Researcher: The target is a nuclear transport factor 2 family protein from Sphingomonas.

Target sequence: MKHNFFLMAAAPLLIAAAPGWKTQALASAAPYIDKANSDWERAIVSGNAAVLSAPYAANGVFIAPDGTAIHGNAGVKTMYARRPTGVKVLRATIHSDGRTAADPDDVYEWGSAQMTLLSKGKERLVVGRYLTVWHRSGKQWLITHNIAF

Starting minibinder: MKEFFLEVKDEFLDIIDNEKDAKIFAKKLRKLYKKVKKALKKNSSTIVKTLKLVLKLLAYMIPDEELKEEVIEELKKS

Computed backbone of the complex, before any changes:
């Protein structure tokens, strides 16, 4: 007499999506985001348009606080190179508030940026909010969208 | 298009800076998203397309995980 050792049916196991892809996307993007933010703090003071524009994709978009849309890495470089006469940035700081991934290739980062401006002998503190969309392109990450408020 | 951006940017900042109640956050976000979608149908500008994307991303800030996932999925379908 043989025992049947298949006595219990296991319910199908529904495996939830593993959280590892978000952690991996965030870790992959982090050096690019952190470098761009650190570079911005120095380059906006020095007026280095090449450094300020370098993180943008060729077809990336920047929406300035006044609602002007600037297209592409080249457009961003041109915008920064045409700085208004008589206004100097003395100091600049980014405070990153958070970041997350929507999929393995798209990470967003948001926070605030502040600048001390010198104009007509007067210093003025300007603070703005931002959200930046980073997209994976091969082994690197580039800005596809940046909106400043 | 700049005028539309300036009209709605205070609504964005109001949500981000002042809304701690997840249900109210989600309600304001959905309302603003409908406004931006309506504008996109009338004028397919870079500004309006970017605002639509940004509103989808603001859903990730909802401080309630269940409601956050619900809103994210809702906005993905539109």
């Amino acid at each position: 007499m043989k025992h049947n050792f298949f006595l219990m049916a296991a319910a199908p196991l529904l495996i939830a999506a593993a959280p590892g892809w978000k952690t991996q996307a965030l870790a992959s993007a982090a050096p690019y985001i952190d470098k761009a933010n650190s570079d911005w703090e120095r380059a906006i003071v020095s007026g280095n348009a090449a450094v300020l524009s370098a993180p943008y994709a060729a077809n990336g978009v920047f929406i300035a606080p006044d609602g002007t849309a600037i297209h592409g890495n080249a457009g961003v470089k041109t915008m920064y190179a045409r700085r208004p006469t008589g206004v100097k940035v003395l100091r600049a700081t980014i405070h990153s508030d958070g970041r997350t991934a929507a999929d393995p290739d798209d990470v967003y980062e948001w926070g605030s940026a502040q600048m001390t401006l010198l104009s007509k002998g007067k210093e003025r503190l300007v603070v703005g909010r931002y959200l930046t969309v980073w997209h994976r392109s091969g082994k690197q990450w580039l800005i596809t969208h940046n909106i400043a408020f | 298009m700049k005028e539309f951006f300036l009209e709605v940017k205070d609504e964005f900042l109001d949500i981000i800076d002042n809304e701690k109640d997840a249900k109210i956050f989600a309600k304001k976000l959905r309302k603003l998203y409908k406004k931006v979608k309506k504008a996109l149908k009338k004028n397919s500008s870079t500004i309006v397309k970017t605002l639509k994307l940004v509103l989808k991303l603001l859903a990730y800030m909802i401080p309630d995980e269940e409601l956050k996932e619900e809103v994210i999925e809702e906005l993905k379908k539109s």

Modeller: The structures and binding changes discussed here are computed predictions, not experimental observations.

Researcher: What happens with leucine in place of the binder's Tyr33?

Modeller: It comes out behind the starting design in the prediction. Neither side chain at this helix 2 position steadily touches the target. Binder Phe5 loses target Pro65, so the effect may be indirect.

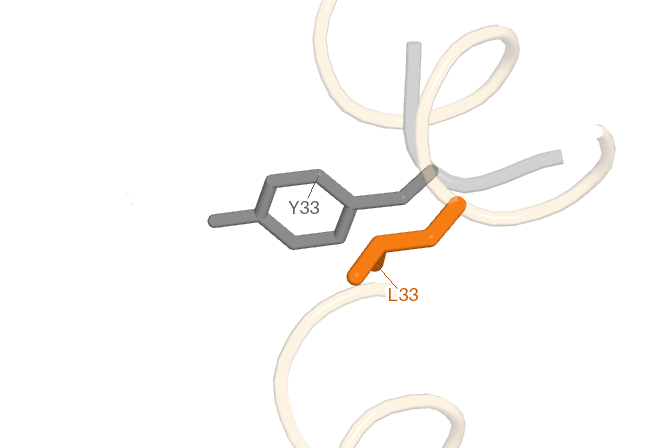
Leucine in place of Tyr33, with the old side chain gray and the new orange; target residues, blue in these close-ups, are too distant to appear. In every panel, a dashed line is a polar contact in that particular model; some don't hold up in repeat predictions, and the text doesn't count them.

Researcher: And aspartate in place of Leu57, on binder helix 3?

Modeller: That mutant comes out far behind in the prediction. Leucine rests against target Tyr108 and Leu131, whereas aspartate keeps only Tyr108. The binder shifts, and contacts loosen on helices 1 and 3. A short, charged side chain probably suits this greasy patch poorly.

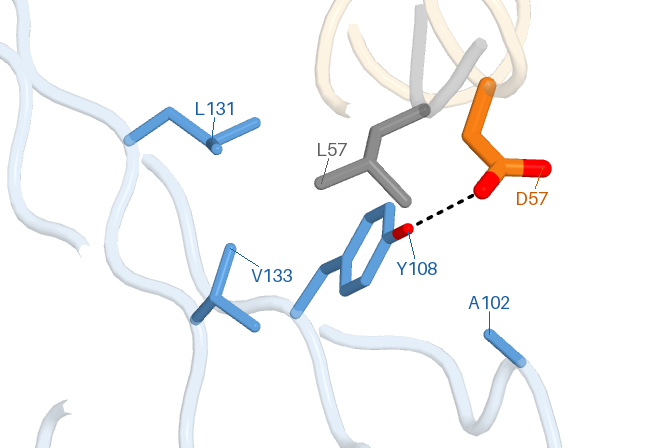
Aspartate in place of Leu57, with target Tyr108, Leu131 and Val133.

Researcher: Proline in place of Asp17, on binder helix 1?

Modeller: The prediction puts it far behind. Aspartate forms a salt bridge with target Arg129, while proline makes no lasting contact. Proline also lacks the backbone hydrogen-bond donor a helix uses, so both charge and shape could matter.

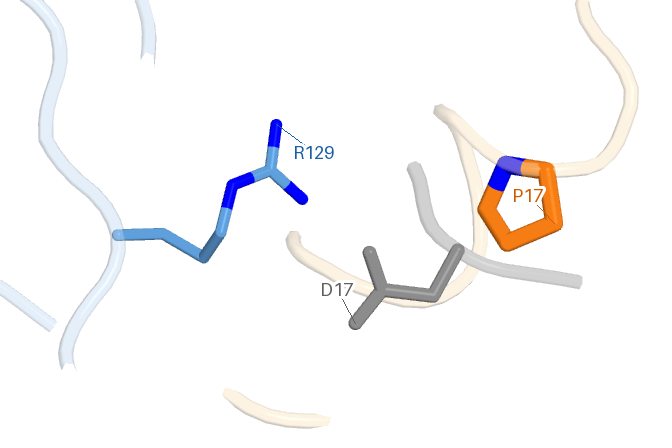
Proline in place of Asp17, with target Arg129.

Researcher: What about arginine in place of the binder's Phe12?

Modeller: It falls far behind in the prediction. The original helix 1 ring lies against target Phe149, but the mutant cannot be placed on the target with confidence. Its contacts are therefore unknown, though trading an aromatic partner for a charge is a plausible cause.

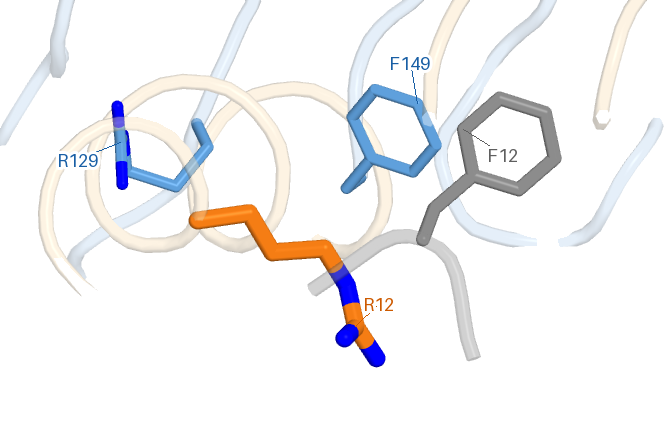
Arginine in place of Phe12, laid onto the earlier design's pose, with target Arg129 and Phe149.

Researcher: Valine in place of the binder's Leu55?

Modeller: This comes out ahead in the prediction and replaces the starting design as the incumbent. Neither residue at this helix 3 position steadily meets the target, so the contacts leave the gain unexplained.

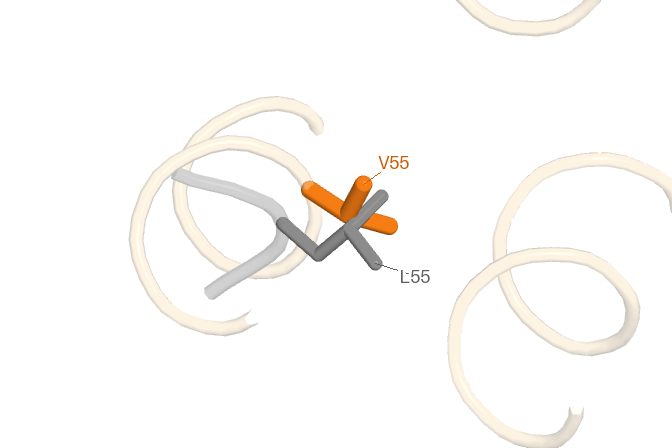
Valine in place of Leu55, with no target residue near enough to draw.

Researcher: Aspartate in place of Met61, further along that helix?

Modeller: In the prediction it lands far behind the incumbent. Methionine leans on target Trp110, and aspartate has no steady partner. Binder Leu13 also loses target Arg129 and Phe149, and the Asp17 salt bridge breaks. Methionine's nonpolar contact may help seat the binder more widely.

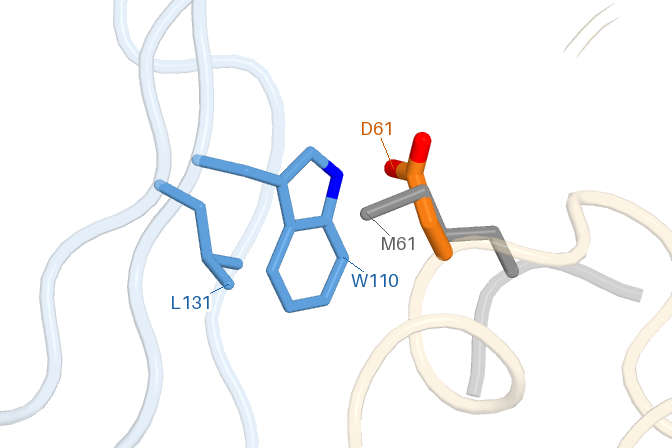
Aspartate in place of Met61, with target Trp110 and Leu131.

Researcher: How does isoleucine in place of the binder's Leu57 fare?

Modeller: It comes out ahead in the prediction and is kept, alongside Val55. Both isomers touch target Tyr108 and Leu131. Isoleucine has the same size and greasiness but branches nearer the backbone, which may fit this surface better.

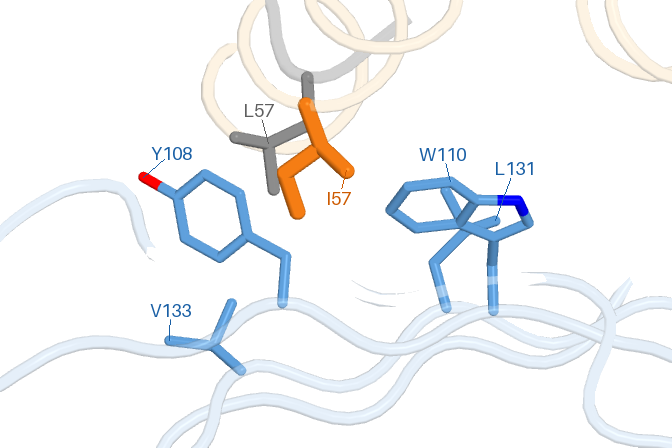
Isoleucine in place of Leu57, with target Tyr108, Trp110 and Leu131.

Researcher: Histidine in place of the binder's Tyr60?

Modeller: The prediction has it about level, so the incumbent stays. From helix 3, either ring reaches target Thr100 and Tyr108, suggesting that a smaller, more polar ring can do the same job.

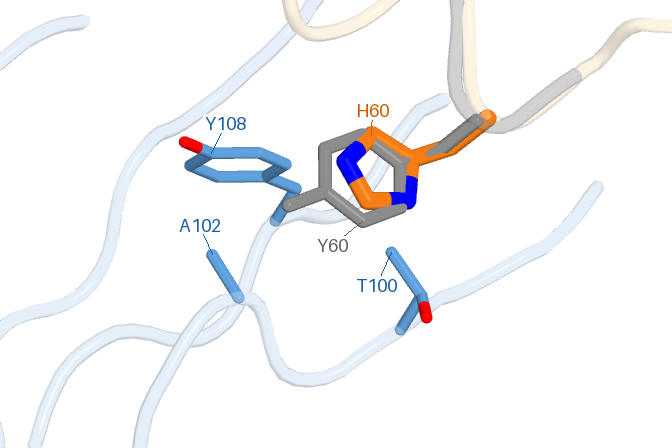
Histidine in place of Tyr60, with target Thr100 and Tyr108.

Researcher: What if the binder has both arginine in place of Lys9 and aspartate in place of Tyr60?

Modeller: The pair comes out behind in the prediction. On helix 1, arginine preserves lysine's hydrogen bond to the backbone of target Pro65 and its contact with Phe149. Aspartate keeps target Thr100 but exchanges Tyr108 for Trp110, while binder Leu53 picks up Tyr108. Losing the ring could be the cost, but neither mutation appears alone, so the blame cannot be assigned.

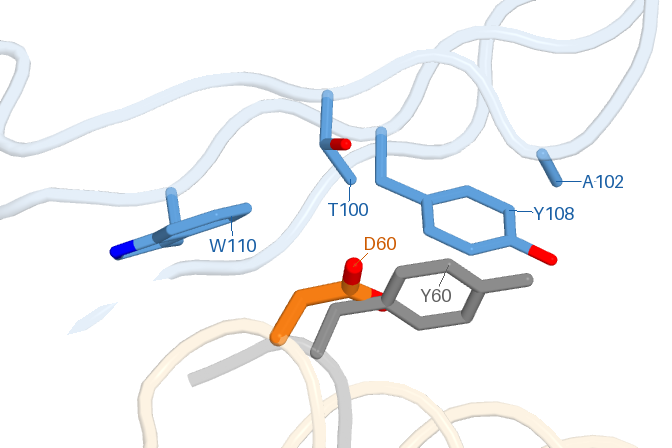
Aspartate in place of Tyr60, with target Thr100, Tyr108 and Trp110.

Researcher: Glycine in place of Val54, on binder helix 3?

Modeller: Here the mutant ends up far behind in the prediction. Valine nestles against target Leu131, Ile147 and Phe149, while glycine only grazes the first two. The binder shifts, with Ile47 reaching target Ala69 and Thr50 reaching His145 and Ile147. Meanwhile binder Leu13 loses target Phe149, and Tyr60 loses Tyr108. In this sequence, the new contacts apparently fail to offset the losses.

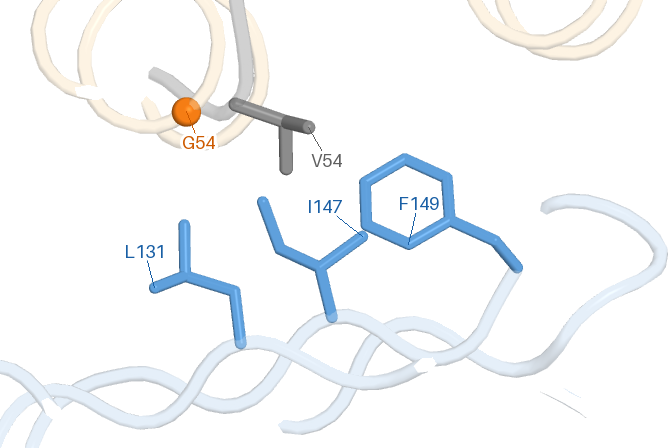
Glycine in place of Val54, with target Leu131, Ile147 and Phe149.

Researcher: Aspartate in place of the binder's Glu11?

Modeller: It finishes roughly even in the prediction and is not kept. The mutation preserves the charge at a helix 1 position with no steady target contact either way.

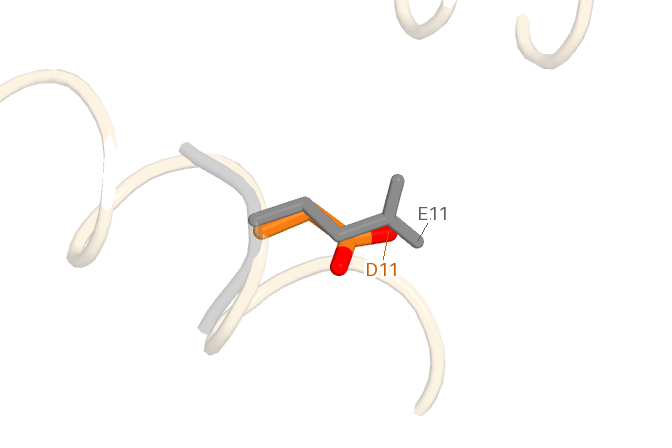
Aspartate in place of Glu11, with no target residue near enough to draw.

Researcher: And glycine in place of Val54 together with histidine in place of Tyr60?

Modeller: This mutant comes out ahead in the prediction, and both mutations join the incumbent. Glycine again only brushes target Leu131 and Ile147, and binder Ile47 and Thr50 make the same gains. This time binder Leu13 keeps target Phe149, while His60 holds Thr100 and Tyr108 and adds Trp110.

Alone, glycine is far behind and histidine level, so the benefit belongs to the combination. Perhaps removing valine lets helix 3 settle differently, in a way the smaller ring accommodates and tyrosine does not.

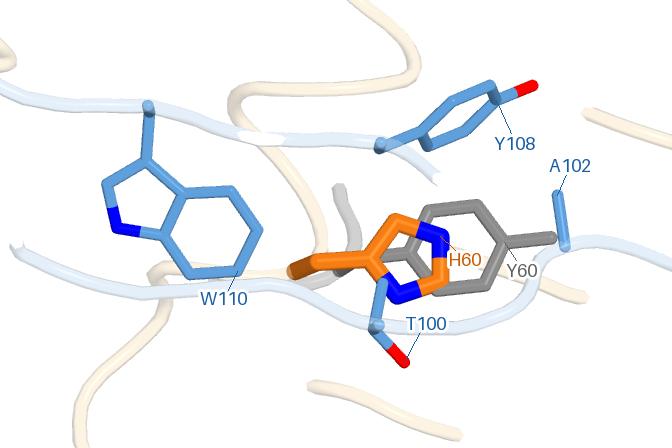
Histidine in place of Tyr60 in the double mutant, with target Thr100, Tyr108 and Trp110.

Researcher: Tryptophan in place of the binder's Met61?

Modeller: It comes out far behind in the prediction. Tryptophan keeps target Trp110 and spreads onto Arg129, Tyr130, Leu131 and Phe149. However, binder Phe5 loses target Pro65 and Phe149, and Phe12 loses Leu131. The bulky ring seems to gain its contacts at helix 1's expense.

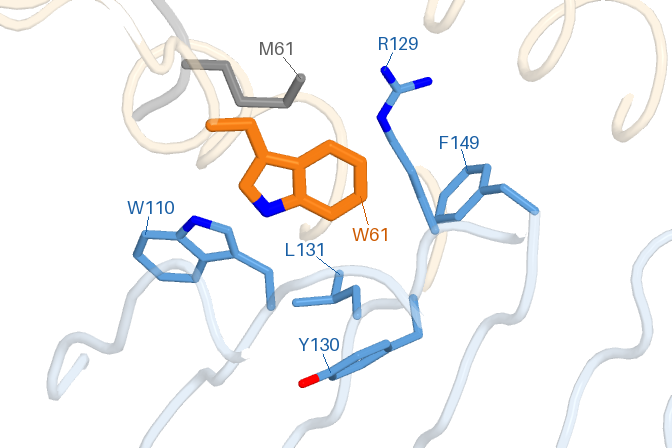
Tryptophan in place of Met61, with the old binder laid onto the new pose, beside target Trp110, Arg129, Leu131 and Phe149.

Researcher: What about tryptophan in place of Leu13, on binder helix 1?

Modeller: The prediction leaves it far behind. Both residues meet target Arg129 and Phe149. Binder Lys2 and Lys9 gain contacts, but Phe5 loses target Phe149, Leu6 loses Asp66, and Phe12 loses Leu131. The extra bulk probably disturbs how the helix lies.

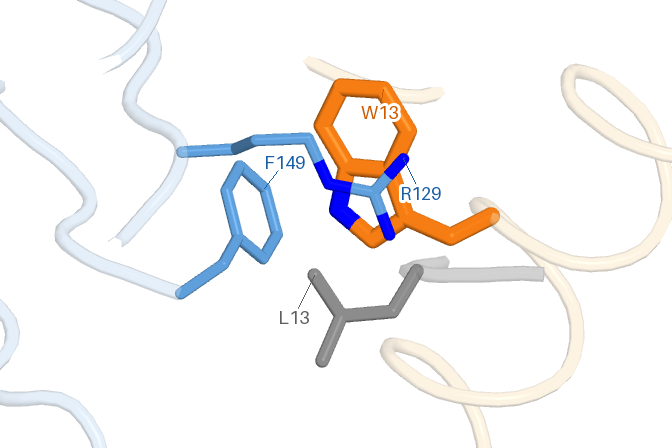
Tryptophan in place of Leu13, with target Arg129 and Phe149.

Researcher: Valine in place of the binder's Ile57?

Modeller: That drops far behind in the prediction. Target Tyr108 and Leu131 remain its partners, so no lost contact explains it. Valine is one carbon smaller and may fill the space less completely.

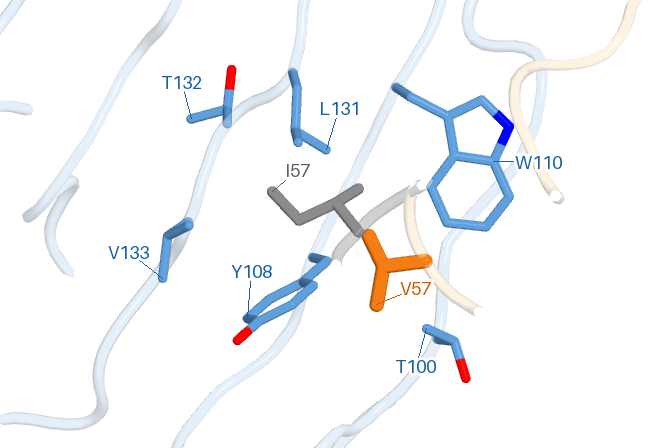
Valine in place of Ile57, with target Tyr108, Trp110 and Leu131.

Researcher: Glutamine in place of Ile47, on binder helix 3?

Modeller: It ties, more or less, in the prediction, and the incumbent stays. Glutamine retains isoleucine's contact with target Ala69 and adds a hydrogen bond to the Gly67 backbone, while binder Thr46 also reaches Ala69. The new bond may merely repay the cost of drawing a polar group out of water.

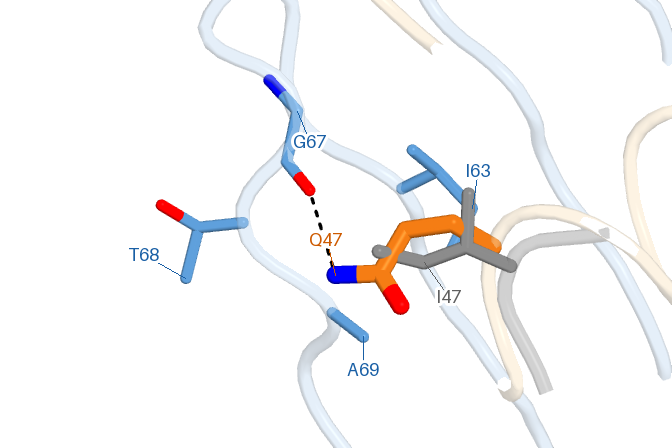
Glutamine in place of Ile47, with target Gly67 and Ala69.

Researcher: Which design is best overall?

Modeller: The one carrying Gly54, Val55, Ile57 and His60. It comes out far ahead of the start in the prediction, with a confidently modelled interface.

Final sequence: MKEFFLEVKDEFLDIIDNEKDAKIFAKKLRKLYKKVKKALKKNSSTIVKTLKLGVKILAHMIPDEELKEEVIEELKKS

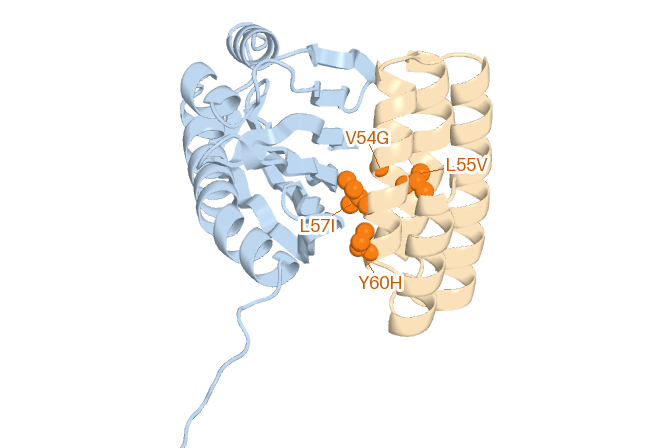
The final complex, with the target pale blue, the binder pale orange and side chains that differ from the start as orange spheres.

Researcher: So what does this target want from a binder?

Modeller: The predictions favor closely fitted, mostly nonpolar side chains against its strands. On binder helix 1, that means aromatic Phe12 against target Leu131 and Phe149, moderately sized Leu13 beside Arg129, and acidic Asp17 pairing with that arginine. Binder Lys2, Phe5, Leu6 and Lys9 cover the target's Pro65 to Thr68 stretch, though none is varied alone.

On binder helix 3, they favor isoleucine at 57 against target Tyr108 and Leu131, a ring at 60 against Thr100 and Tyr108, and flexible methionine at 61 against Trp110. Glycine at 54 pays off only with histidine at 60. Position 47 accepts isoleucine or glutamine, and valine is preferred at 55 for unclear reasons.

They disfavor charge at binder positions 12, 57 and 61, tryptophan at 13 or 61, proline at 17, and shrinking 57 to valine. Added contacts need not improve predicted binding, especially when the neighboring helix loses its own.